The binder covered a patch on the C-terminal domain of a Chitinophaga TonB protein: one face of a helix, a loop bearing aromatic and acidic side chains, and a short stretch of strand. All structures and binding effects described here came from building and scoring models, not from measurement.

Target sequence: MNVFTQVDHMPEYPGGKAALAKFLVKNFRYPEQEQFQATFFCRFVIDTTGKVIAAGILNKSLAEWSPAERALVNAVTKMPKWKPGSCAGKVVPVLFVLPLRL

Starting minibinder, 91 residues: SKSSYSPSQIALIIKLVLNELAERYPELKEEVEEIRKIIRRRLKSGNIIEGLEELIKFIEAFNSNHGKKFTEEFGGFTLKDLKEILEELKQ

Predicted complex (target, then binder):
Amino acid sequence: MNVFTQVDHMPEYPGGKAALAKFLVKNFRYPEQEQFQATFFCRFVIDTTGKVIAAGILNKSLAEWSPAERALVNAVTKMPKWKPGSCAGKVVPVLFVLPLRL
Amino acid sequence: SKSSYSPSQIALIIKLVLNELAERYPELKEEVEEIRKIIRRRLKSGNIIEGLEELIKFIEAFNSNHGKKFTEEFGGFTLKDLKEILEELKQ
């Protein structure tokens, strides 16, 4: 599968940034007492149907994921369908990187 | 529908609001970093109400000092939403 990183129209979460933030609040389960002073980079593909697939943490294998990173990936896999990305009028699969500063 | 947030959800709300404030208002970046440190200390001590109060005071002080209005949402939440969450916590 040829996954695009730069396209004419990036995928869009239904309802935009505000809805995405509310989704994370409801679905990202991490311990309230943990201190994070880092940015997490969750990466995933939005396929041509808008489904989130291949969710993970940028530059890390599954064995390297922290509990917080696993929780973030789990939340991302529960996302509803996105509006898929397009290039030259054609829907294409797009790699999306979600930076989350905690 | 009614909204009820756990302490960990409120901590995430605070962080997402600060992230978007700094992104949308780069001139606030230094001030946001200062308040982020203060709030982290409150959250580390388990003081979620105090952390949320600090965020609300920050937004109110900025509006007063810089002539800006934060009637819009940041991180999916308005100042009104944050105050309602605070009132729920105090009940």

The binder's first helix lay across target A21, V25 and F28, while its second reached target F36 and R101. Below, residues belong to the binder unless marked as the target's.

## Trial 1: P7 and N19

P7->R and N19->E changed the first helix, where P7 grazed target E32 and N19 hydrogen-bonded to the backbone of target R101. Predicted binding was far weaker. R7 formed a salt bridge with target E32, but E19 had no lasting contact. The new charge pair may have been poor compensation for the backbone bond.

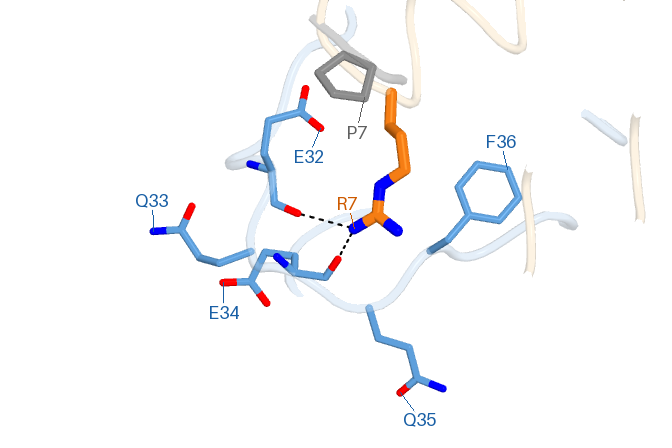
P7->R near target E32 and F36, with the old binder laid onto the new pose, the old side chain gray, the new one orange and target residues blue. Throughout, dashed lines are the polar contacts of just the one model drawn; the description keeps to bonds found in a majority of the models.

## Trial 2: L16 and R40

L16->Y replaced a first-helix leucine resting on target A21, and R40->Q a second-helix arginine bonded to the backbone of target F36. The pair ranked far worse. The variant could not be placed reliably, so crowding by the larger tyrosine remained only a guess.

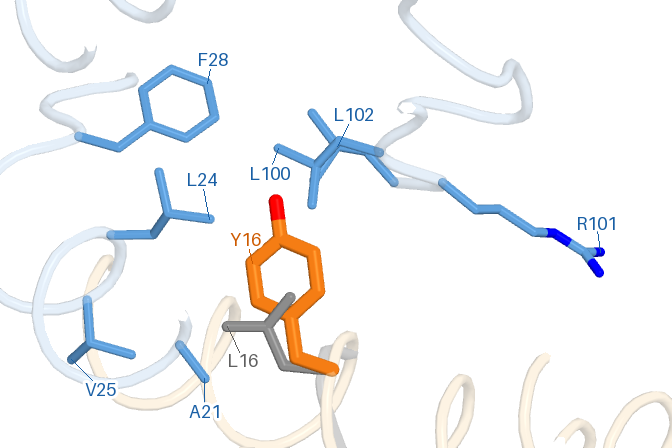
L16->Y, laid onto the earlier pose, near target A21, L24 and V25.

## Trial 3: Y5 and F77

Y5->F and F77->M altered two loop residues that lay against target V25, with F77 also meeting target K22. This design came out behind in the prediction. F5 lost steady contact, M77 only brushed target V25, and the binder shifted, gaining bonds to target E32 while Q9 and L12 left target V25. Either original side chain may have steadied the pose.

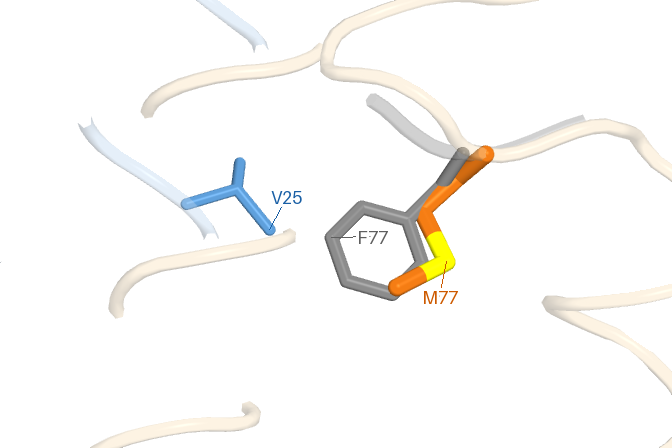
F77->M near target V25, with the old binder laid onto the new pose.

## Trial 4: Q9 and E73

Q9->M came with E73->W. In the first helix, Q9 touched target V25 and hydrogen-bonded to its backbone, while loop residue E73 skimmed target A18. The result was far inferior by the score, and no dependable pose emerged. Methionine cannot reproduce glutamine's hydrogen bond, though the bulky tryptophan could also have been responsible.

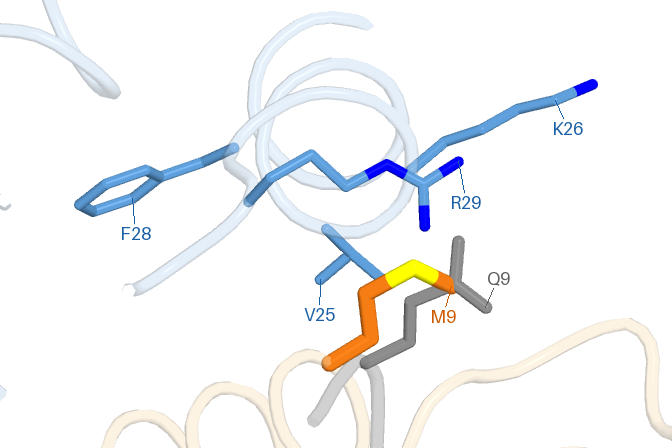
Q9->M near target V25, K26 and F28.

## Trial 5: S3 and S8

S3->N changed a loop residue without steady contact, and S8->R a first-helix residue beside target E32. Predicted binding was stronger, making this the best design so far. N3 stayed uninvolved, while R8 bonded to the backbone of target Y30 and P31 and lay against target Y30, E32 and F36. A11, L12 and K15 also gained contact with target F36. Arginine's reach and multiple hydrogen-bond donors plausibly suited this loop, although neither swap was tested alone.

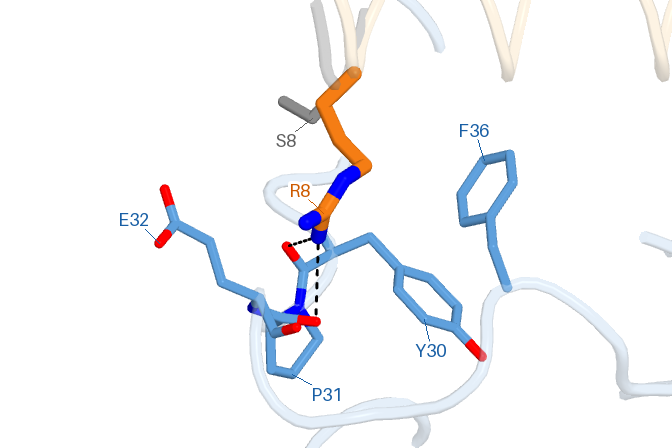
S8->R near target Y30, P31, E32 and F36.

## Trial 6: R8 and Q9

R8->K and Q9->H replaced neighbours that gripped the target's backbone, R8 at target Y30 and P31, and Q9 at target V25. The swaps were predicted to be strongly deleterious, and the binder's placement became uncertain. Lysine kept the charge and histidine was still polar, suggesting that hydrogen-bond geometry mattered at one or both sites.

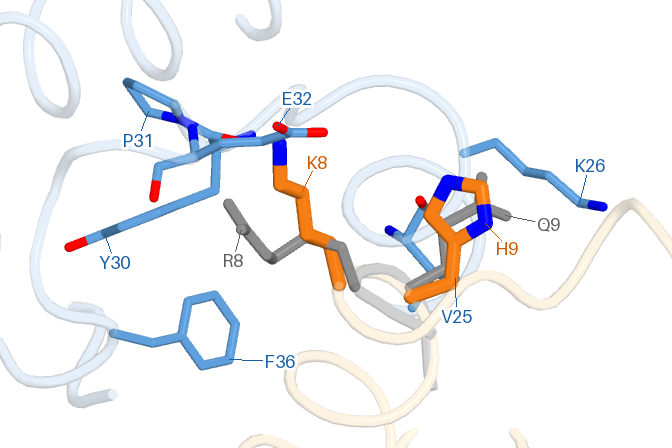
R8->K and Q9->H, laid onto the earlier pose, near target V25, Y30 and E32.

## Trial 7: R40 and D81

R40->D was paired with D81->E. By now R40 touched and hydrogen-bonded to target Q37, close to the likewise positive target R101. D81, in the fourth helix, had no regular partner. The variant ranked better, and both swaps were carried forward. D40 kept the bond to target Q37, E81 grazed target K22, and the backbone of G76 bonded to that lysine. Relief of charge repulsion may have helped; if so, any similar benefit from R40->Q had been outweighed in trial 2.

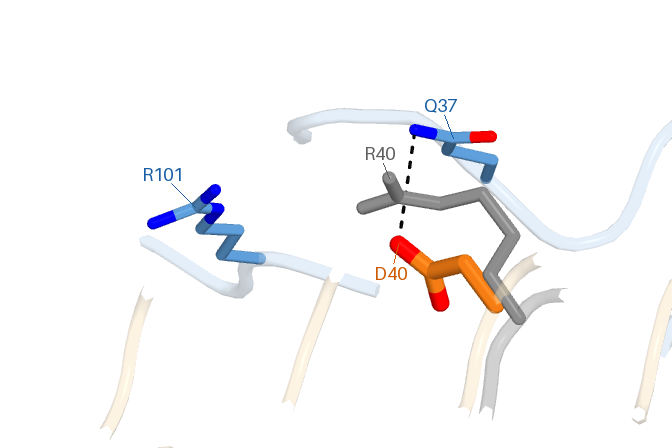
R40->D near target Q37 and R101.

## Trial 8: L12 and F77

L12->A shortened a first-helix side chain nestled among target V25, F28, F36 and L102, while F77->M replaced the ring on target K22. The design came out far behind in the prediction. In a shifted pose, A12 met target Y30 instead, M77 only skimmed target V25, and Y5 and Q9 lost that valine. Alanine was probably too small for the hydrophobic hollow, though F77->M had also featured in an earlier loss.

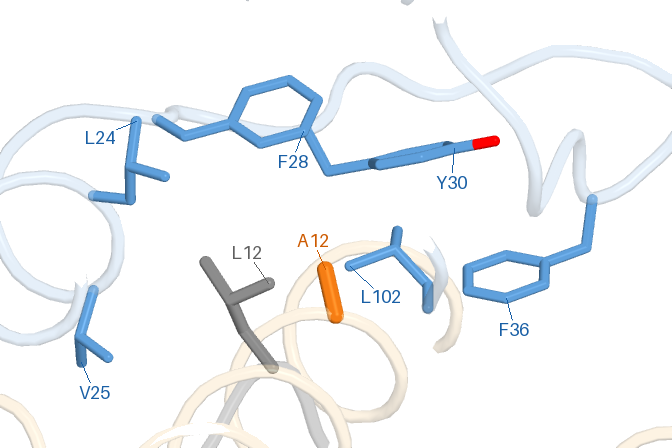
L12->A near target V25, F28, Y30, F36 and L102.

## Trial 9: A11 and L12

A11->S and L12->S put hydroxyls where A11 touched target F36 and L12 filled the hollow. Predicted binding weakened sharply. No reliable pose was found, but small polar side chains would be expected to suit this greasy surface poorly.

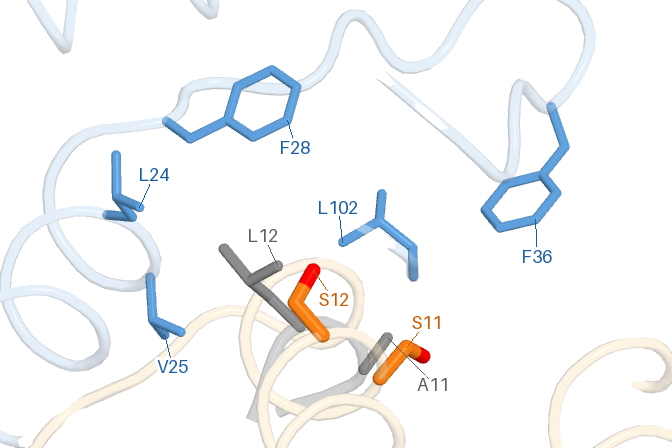
L12->S and A11->S near target V25, F28, F36 and L102.

## Trial 10: A11 and L12 again

A11->V and L12->F enlarged the same residues, on target F36 and in the hollow respectively. This pair ranked worse. V11 still met target F36 and F12 additionally reached target L24 and L100, but D40 lost its bond to target Q37. The extra bulk may have disturbed the fit elsewhere despite adding contacts.

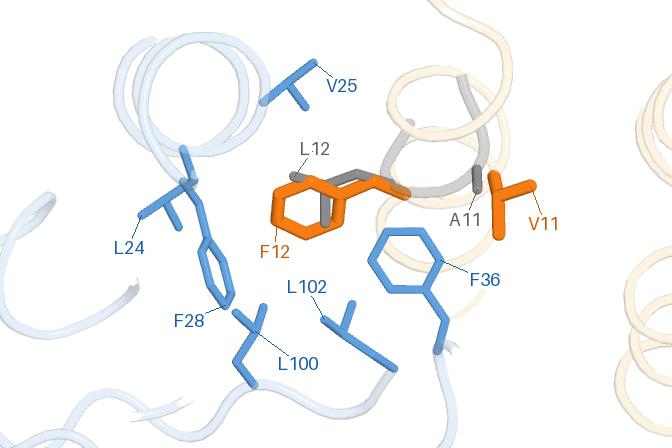
L12->F and A11->V near target L24, F28, F36 and L100.

## Trial 11: G75 and F77

G75->A and F77->Y changed the loop where G75 brushed target A21 and F77 leaned on target K22. The variant came out ahead in the prediction and became the best design so far. A75 lightly touched target A18, A21 and K22, and Y77 stayed on that lysine. Such similar contacts did little to explain the gain, though alanine may have stiffened the loop.

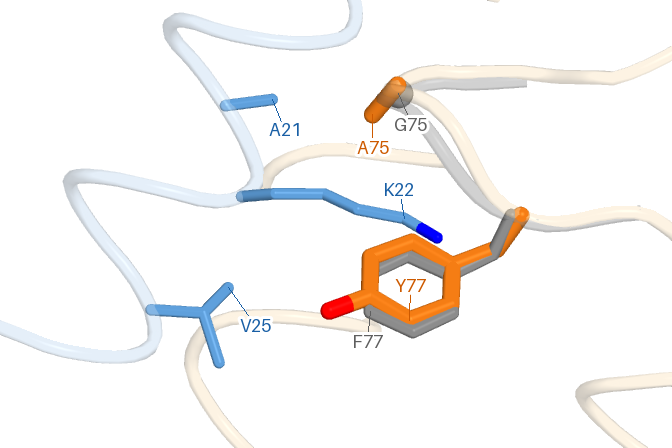
F77->Y and G75->A near target A21, K22 and V25.

## Trial 12: K44 and H66

K44->R, in the second helix, and H66->Y, in the third, replaced residues with no lasting target contact. Together they were predicted to be neutral and were not kept. Y66 remained unengaged, while R44 hydrogen-bonded to target Q37, perhaps merely replacing a bond to water.

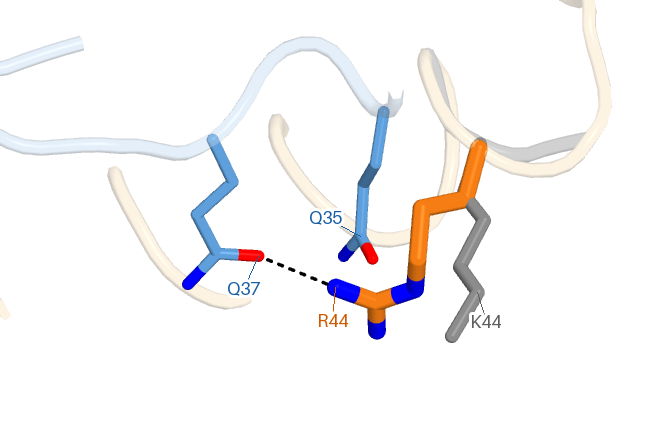
K44->R near target Q35 and Q37.

## Trial 13: A22 and K44

A22->E, in the first helix, accompanied K44->R; neither old residue steadily touched the target. The design ranked about the same and was set aside. E22 formed a salt bridge with target R101, and R44 again bonded to target Q37. The cost of shedding water may have cancelled these attractions.

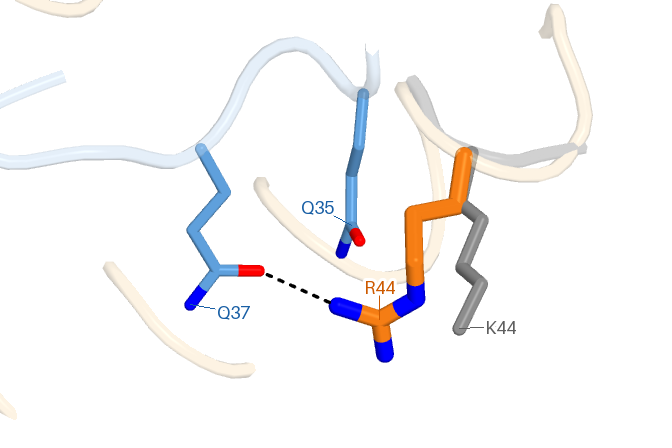
K44->R with target Q35 and Q37.

## Trial 14: K44 and K69

K44->R and the loop swap K69->E replaced two lysines lacking steady target partners. Predicted binding was essentially unchanged, so the best design so far stood. E69 found no partner, and the recurring bond from R44 to target Q37 apparently added little.

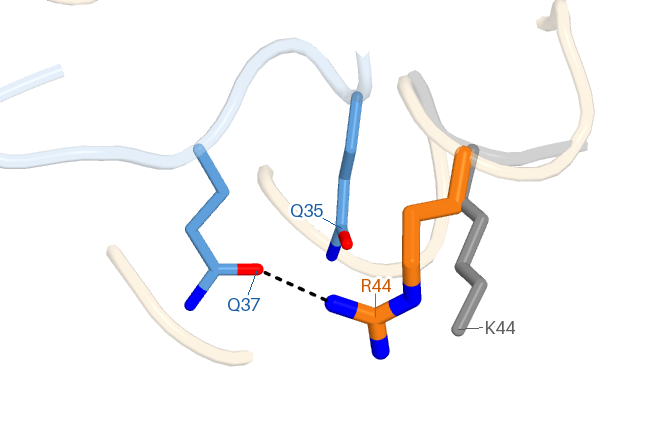
K44->R beside target Q35 and Q37.

## Trial 15: A75 and Y77

A75->V enlarged the residue skimming the target helix, and Y77->R replaced the ring on target K22. The result was inferior by the score. Neither new residue held a contact, and despite gains elsewhere, L12 lost its packing and K15 its backbone bond with target L102. The target's lysine may have repelled arginine, or valine may have fitted poorly.

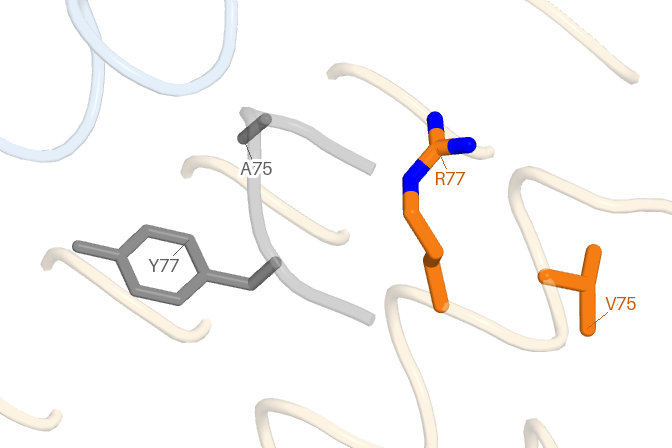
Y77->R and A75->V, with the old binder laid onto the new pose.

## Trial 16: L12 and N19

L12->V trimmed the leucine in the hollow, and N19->V replaced the amide bonded to the backbone of target R101. The pair ranked far worse. V12 retained only target F36, V19 hardly reached target R101, and E33 lost its salt bridge to that arginine. Poorer filling and the missing hydrogen bond could each have contributed.

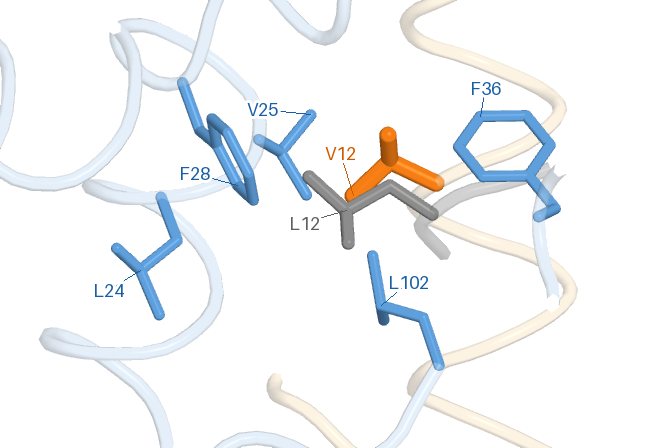
L12->V near target V25, F28, F36 and L102.

## What the predictions favored

The best design overall came from trial 11 and carried S3->N, S8->R, R40->D, G75->A, F77->Y and D81->E. It ranked far better than the start, with a confidently predicted interface.

Final sequence: SKNSYSPRQIALIIKLVLNELAERYPELKEEVEEIRKIIDRRLKSGNIIEGLEELIKFIEAFNSNHGKKFTEEFAGYTLKELKEILEELKQ

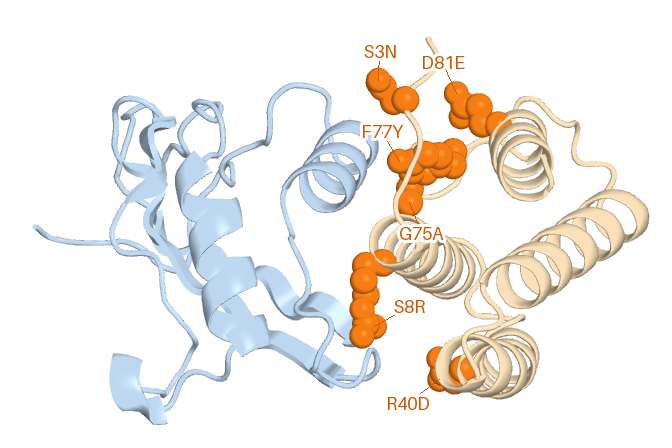
The final complex, with the target pale blue, the binder pale orange and side chains differing from the start as orange spheres.

Because swaps came in pairs, preferences at single positions remained inferences. The first helix carried most of the interface. There the predictions favored leucine at 12 for the hollow formed by target V25, F28, F36 and L102, flanked by nonpolar A11, I13 and L16. Around that core, R8, Q9, K15 and N19 supplied hydrogen bonds to the target's backbone. Farther out, the predictions favored aspartate over arginine at 40, near target Q37 and R101, and alanine at 75 with an aromatic ring at 77 against target K22.

They disfavored designs with a smaller, polar or bulkier residue at 12, replacements for R8, Q9 or N19, or no ring at 77. Extra polar contacts from positions 22 and 44 brought no predicted gain.